User: The target is an ATP-binding protein from Actinomycetota.

Target sequence: MIDTMQSADVTNAERFERVGVTADAQAASHTRDEFAAWLRECFDLDAIRSSDVVLAINEALANCAEFAYREQSDTGTMDIVAWHDAVASSITVLISDQGSWRTPAVPSARTRGRGIPLIEALSDRASIEASDHGTRVTMEWTNVAPATLP

Starting minibinder: SNEEKLKEKRKKVFKIILEAVLEEEGYDESKYEEIVEEFKRKARGMTPALIAMKGSDIMKEILKKAQ

Predicted complex (target, then binder):
Amino acid sequence: MIDTMQSADVTNAERFERVGVTADAQAASHTRDEFAAWLRECFDLDAIRSSDVVLAINEALANCAEFAYREQSDTGTMDIVAWHDAVASSITVLISDQGSWRTPAVPSARTRGRGIPLIEALSDRASIEASDHGTRVTMEWTNVAPATLP
Amino acid sequence: SNEEKLKEKRKKVFKIILEAVLEEEGYDESKYEEIVEEFKRKARGMTPALIAMKGSDIMKEILKKAQ
Repeated sequence: MIDTMQSADVTNAERFERVGVTADAQAASHTRDEFAAWLRECFDLDAIRSSDVVLAINEALANCAEFAYREQSDTGTMDIVAWHDAVASSITVLISDQGSWRTPAVPSARTRGRGIPLIEALSDRASIEASDHGTRVTMEWTNVAPATLP
Repeated sequence: SNEEKLKEKRKKVFKIILEAVLEEEGYDESKYEEIVEEFKRKARGMTPALIAMKGSDIMKEILKKAQ
């Protein structure tokens, strides 16, 4: 059987979903580019805010690709789900994996201490929930209006 | 204001990158006052995202020249 709820990409004016993306650098970069195109096409954001959103997403995807499955013998997957809430005028993005997001016992400012603070700094709101069963990064930006159509 | 929020975000990102470079290169914070003005000059007009992407290399370049 194919799981009918799995592998269905979504791209429309309210949602962007990619589920089961291979957690590696090439797939992370491709997914970021698709997300950036969705963001640009569907919403009225200036270039500065758009860059903040895309970079925050990139940091979260890179964490999954580089670190979530580092201590496992095979490459796992990651999910990105983004949606616009018209009532709140906000975009929320959830990036998740099922690996173990283990930071070094001695934090390195170069690799680990920067990613999460950058996600928090580039988002209007962010939360990170990490466990031995996976990580969920939730990011939100407010005051985001849909693109104006002719 | 949107301009004030942008300035605060730039400051937060700048501080994050500066502290990371300090730790990585083994300098204490007194060194940063010597290079902060040159970094502000080189990074003029950079967005928070661009500072996050390129700021570390710029700071490291300034540190090499200060030696």

Expert: All structures and binding effects here are model predictions, untested by any assay.

User: What does A20P do? The binder's Ala20, in helix 1, only grazes the target's Arg114.

Expert: This mutant is a poorer predicted binder than the starting design, which remains the incumbent. It has no reliable docked pose. Proline lacks the backbone hydrogen a helix needs, so it probably distorts helix 1.

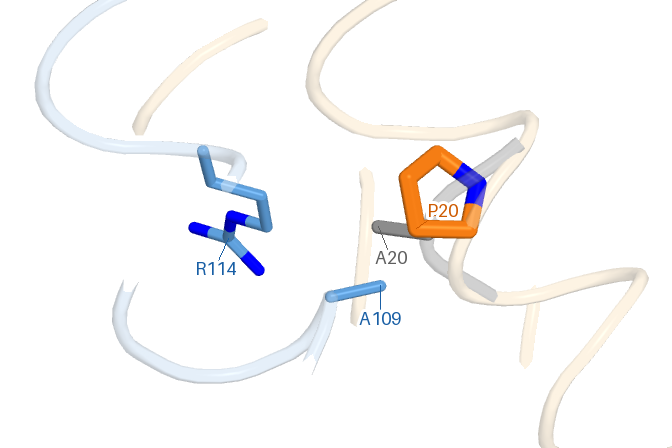
A20P overlaid on the earlier pose near target Ala109 and Arg114, with the old side chain gray, the new one orange and target residues blue. Here and below, any dashes link polar atoms that lie close in one sampled model; a bond that most other predictions lack is treated as absent in the text.

User: And P48V+A49G, in helix 3? Binder Pro48 brushes the target's Ile48, Asp52 and Leu122, while Ala49 rests against its Ser51 and Leu55.

Expert: The pair comes out behind in the prediction, and the binder's placement becomes uncertain. Glycine removes a packing methyl group, and valine is less suited than proline to starting a helix. Either could be responsible.

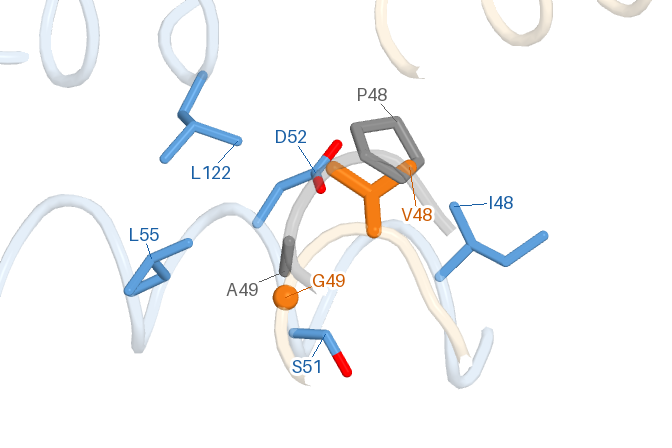
P48V+A49G with target Ile48, Ser51, Asp52, Leu55 and Leu122.

User: What about A49W alone, at that contact with target Ser51 and Leu55?

Expert: It underperforms in silico, with no dependable pose. Alanine seems to sit close against the target helix, leaving too little room for an indole ring.

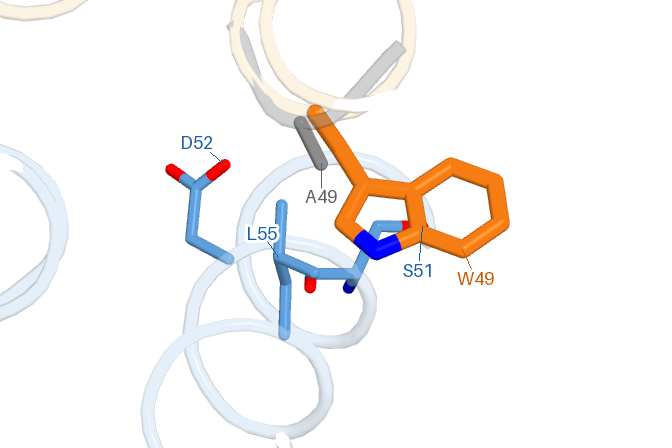
A49W overlaid on the earlier pose beside target Ser51, Asp52 and Leu55.

User: How does L22I+T47P fare? Binder Leu22, in helix 1, has no lasting target contact, and Thr47, in the loop before helix 3, leans on target Ile48.

Expert: It is superior by the score and becomes the incumbent. Ile22 stays off the target, Pro47 keeps the Ile48 contact, and the backbone of binder Ala52 gains a hydrogen bond to target Arg114. Proline may stiffen the loop while offering a nonpolar surface, but Ile22 could also contribute through the fold.

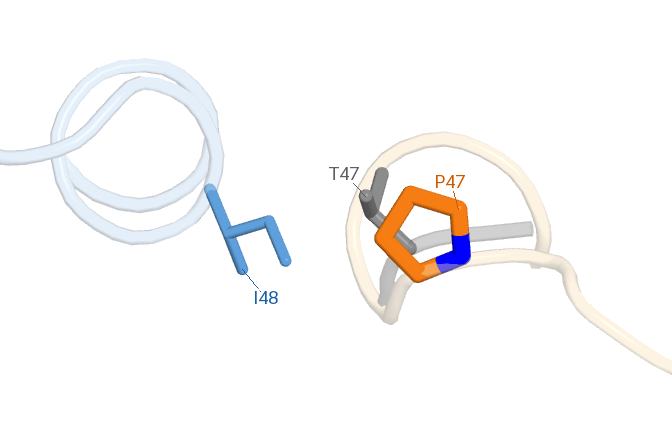
T47P beside target Ile48.

User: What of K5A+A49G? Binder Lys5, in helix 1, skims target Thr142 and Asn143, and Ala49 meets Ser51 and Leu55.

Expert: This mutant falls far behind the incumbent in the prediction and cannot be placed with confidence. Both mutants with Gly49 lose ground, suggesting the methyl matters, although neither isolates it.

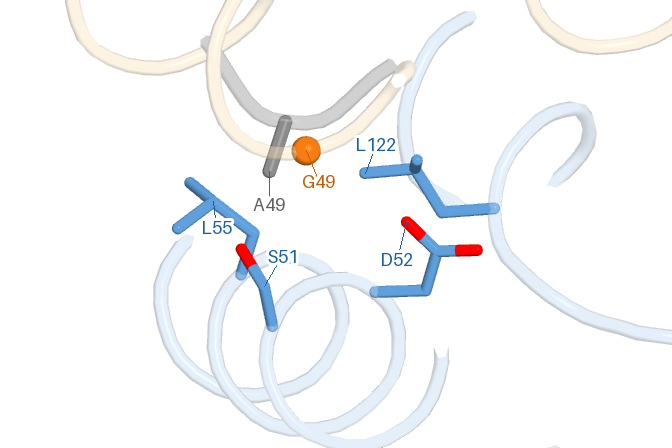
A49G with target Ser51, Asp52, Leu55 and Leu122.

User: And P48I, where the binder's proline lightly touches target Ile48, Asp52 and Leu122?

Expert: The replacement is predicted to destabilize the complex greatly, leaving no trustworthy pose. Pro48 probably matters for shaping the start of helix 3, a job that branched isoleucine and valine both do poorly.

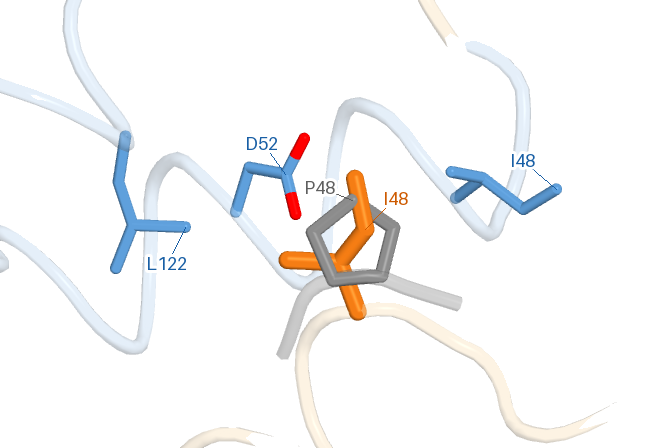
P48I overlaid on the earlier pose near target Ile48, Asp52 and Leu122.

User: What happens with N2S+S56D? Binder Asn2, at the start of helix 1, has no stable target partner, and Ser56, in helix 3, just reaches target Arg114.

Expert: The mutant outperforms the incumbent in silico and takes its place. Ser2 has no partner either, but Asp56 forms a salt bridge with Arg114. Binder Glu24 now bridges to that arginine too, while the hydrogen bond from binder Ala52 disappears. Charge pairing is the likely benefit, though Asp56 is not tested alone.

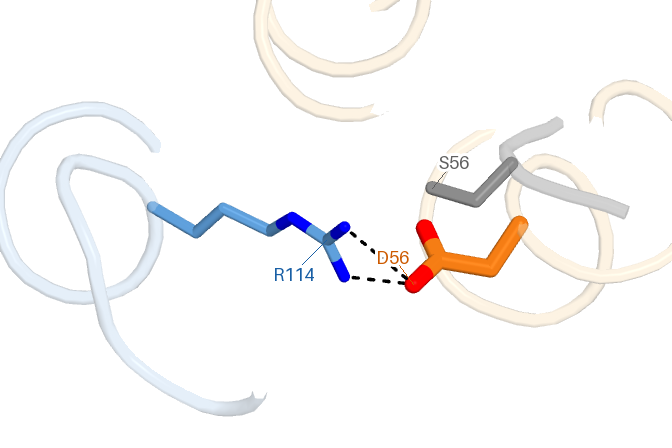
S56D beside target Arg114.

User: How about K12M? Binder Lys12, in helix 1, makes glancing contact with target Ala121.

Expert: It is far inferior by the score. Met12 does pack against Ala121, but binder Met53 loses its contact with target Leu55. The local gain may shift the binder at the expense of helix 3.

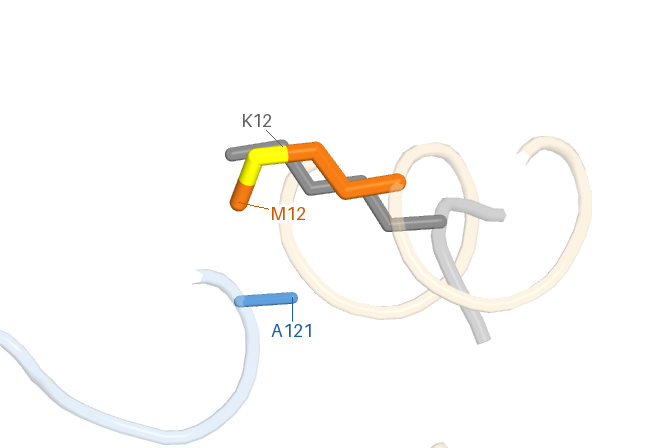
K12M beside target Ala121.

User: And A20W+P47Y? In the incumbent, Ala20 lies against target Arg114, and Pro47 against target Ile48.

Expert: The result is a much poorer predicted binder with no settled pose. Tryptophan could crowd the arginine, and tyrosine gives up proline's rigidity; their effects cannot be separated.

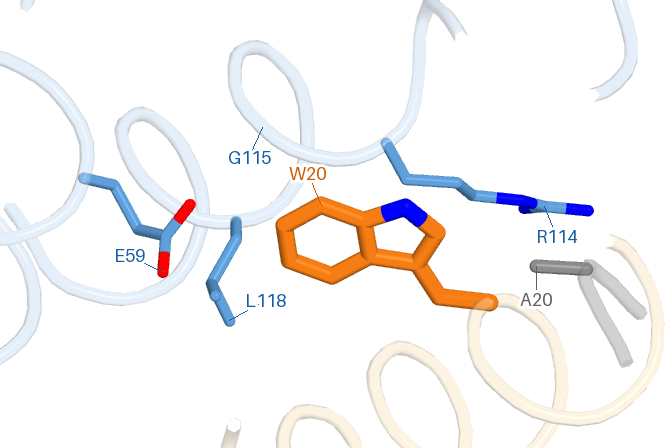
A20W with target Glu59, Arg114, Gly115 and Leu118.

User: What does I16Y do? Binder Ile16, in helix 1, nestles against target Pro117 and Leu118.

Expert: It underperforms badly in silico, and the docking becomes unreliable. This hydrophobic patch seems to suit a compact aliphatic side chain better than a long ring tipped with a hydroxyl.

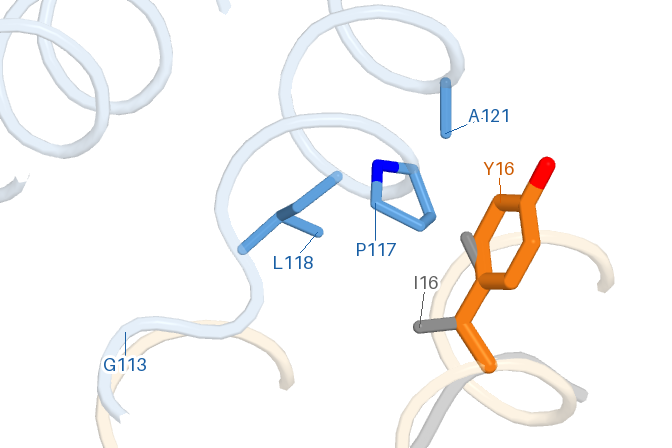
I16Y with target Gly113, Pro117, Leu118 and Ala121.

User: And I16S+A49E, changing that Pro117 and Leu118 contact along with the one to target Ser51 and Leu55?

Expert: Together they are predicted to destabilize the complex severely, and no clear pose emerges. Serine removes hydrophobic surface, while glutamate brings bulk and negative charge near target Asp52. Either might suffice.

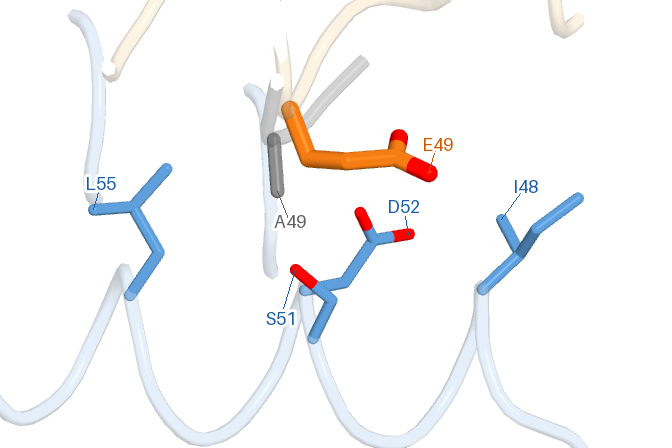
A49E with target Ile48, Ser51, Asp52 and Leu55.

User: What about K9M? Binder Lys9, in helix 1, lies along target Asp52 and Leu122 and forms a salt bridge with that aspartate.

Expert: The prediction puts it far behind, without a credible pose. Methionine keeps a long, flexible chain but has no charge, which points to the salt bridge as important.

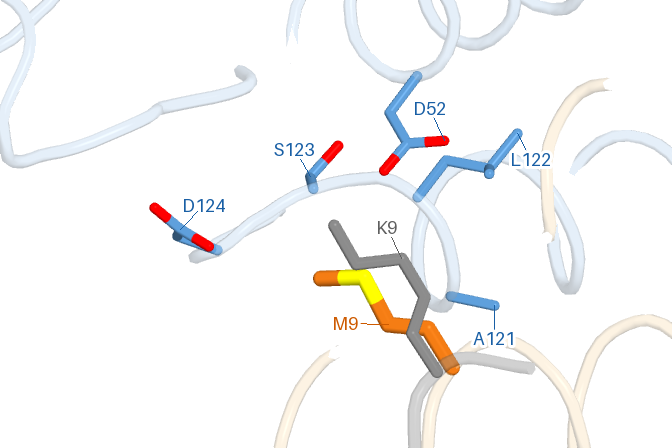
K9M with target Asp52, Ala121, Leu122, Ser123 and Asp124.

User: How does P47F+A49D compare? Binder Pro47 sits on target Ile48, and Ala49 on Ser51 and Leu55.

Expert: By the score it is much inferior, and its position on the target is unresolved. Phenylalanine may loosen the loop, or aspartate may be repelled by target Asp52; the blame cannot be divided.

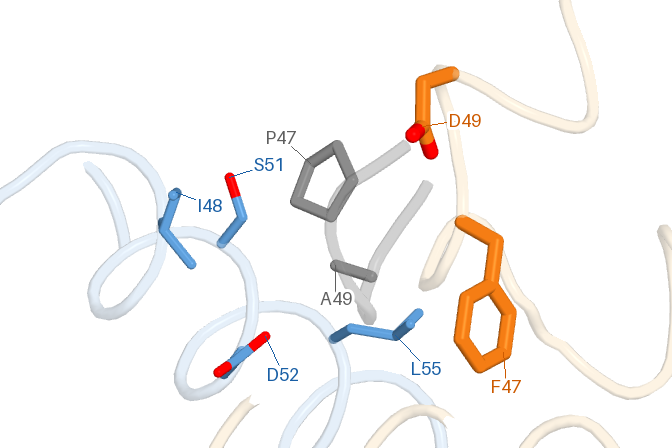
P47F+A49D overlaid on the earlier pose near target Ile48, Ser51, Asp52 and Leu55.

User: And K9I+E24L? Binder Lys9 pairs with target Asp52 and touches Leu122; Glu24, in helix 1, rests on target Arg112 and pairs with Arg114.

Expert: This is a far poorer predicted binder, lacking a convincing pose. Neither new side chain can form a salt bridge. Since K9M alone is so costly, this says little about Glu24 itself.

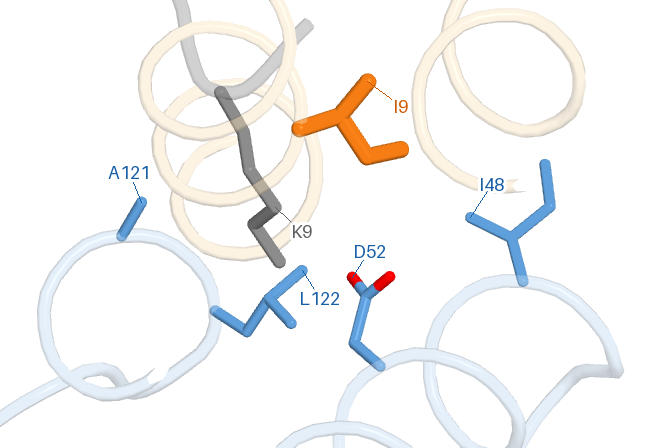
K9I overlaid on the earlier pose near target Ile48, Asp52, Ala121 and Leu122.

User: What of L6K? Binder Leu6, in helix 1, presses against target Ile48.

Expert: In silico it underperforms by a wide margin. Lys6 leaves Ile48 and only brushes target Asp46. A passing approach to an opposite charge apparently cannot replace hydrophobic packing.

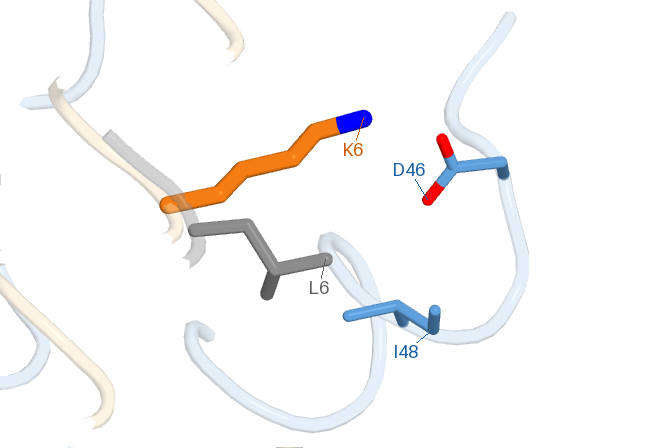
L6K with target Asp46 and Ile48.

User: And V13L+I16N? Both binder residues, in helix 1, contact target Leu118, and Ile16 also meets Pro117.

Expert: The mutant comes out well behind in the prediction, with no secure pose. Asparagine puts a polar amide on a hydrophobic patch, consistent with the other losses at position 16. Leucine may add crowding, but its share is unknown.

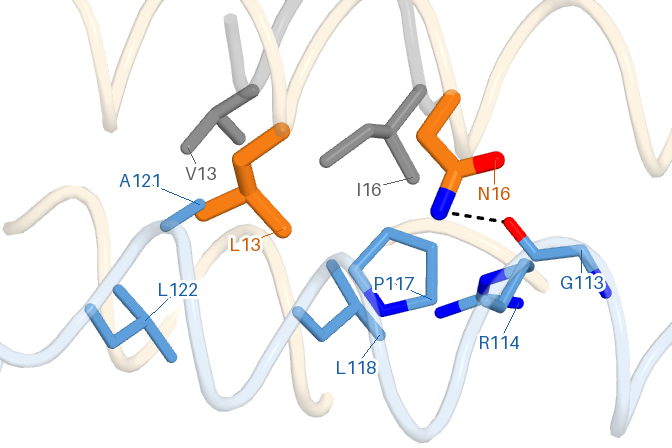
V13L+I16N with target Arg114, Pro117, Leu118, Ala121 and Leu122.

User: What does L50E do? Binder Leu50, in helix 3, makes no persistent contact with the target.

Expert: It is a better predicted binder and becomes the incumbent. Glu50 also stays clear of the target, so contacts do not explain the gain. A negative charge near a helix's amino end can steady it, which may apply here.

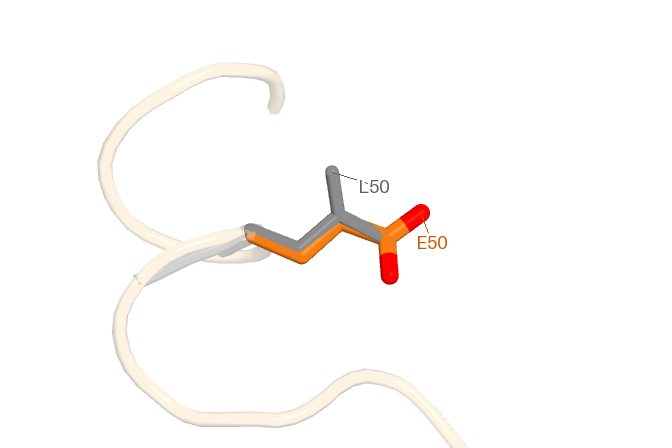
L50E, with no target residue close enough to be drawn.

User: Which design is best overall?

Expert: The one carrying N2S+L22I+T47P+L50E+S56D. It is far superior to the start by the score, and its interface is predicted with confidence.

Its sequence is: SSEEKLKEKRKKVFKIILEAVIEEEGYDESKYEEIVEEFKRKARGMPPAEIAMKGDDIMKEILKKAQ

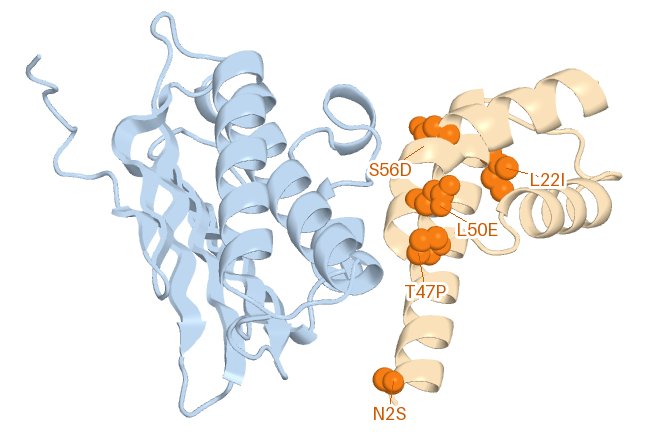
The final complex, with the target pale blue, the binder pale orange and side chains that differ from the start as orange spheres.

User: What does this target want from a binder?

Expert: The predictions favor close nonpolar packing on two target helices, supported by complementary charges. On one, target Ile48 takes binder Leu6 and Pro47, Ser51 and Leu55 take the small Ala49, and Leu55 also takes Met53. On the other, target Leu118 takes binder Val13, Ile16 and Ala52, with Ile16 also covering Pro117.

For charges, they favor binder Lys9 against target Asp52, and the acidic Glu24 and Asp56 around target Arg114, with Ala20 alongside. They also favor keeping binder Lys12 by target Ala121, Pro48 at the start of helix 3, and Glu50 off the interface.

The clearest things to avoid in the binder are a charge at position 6, methionine at 9 or 12, tyrosine at 16, proline at 20, isoleucine at 48 and bulk at 49. Polar residues at 16, aromatics at 20 or 47, and glycine or acids at 49 also look unfavorable, though they appear only alongside other replacements.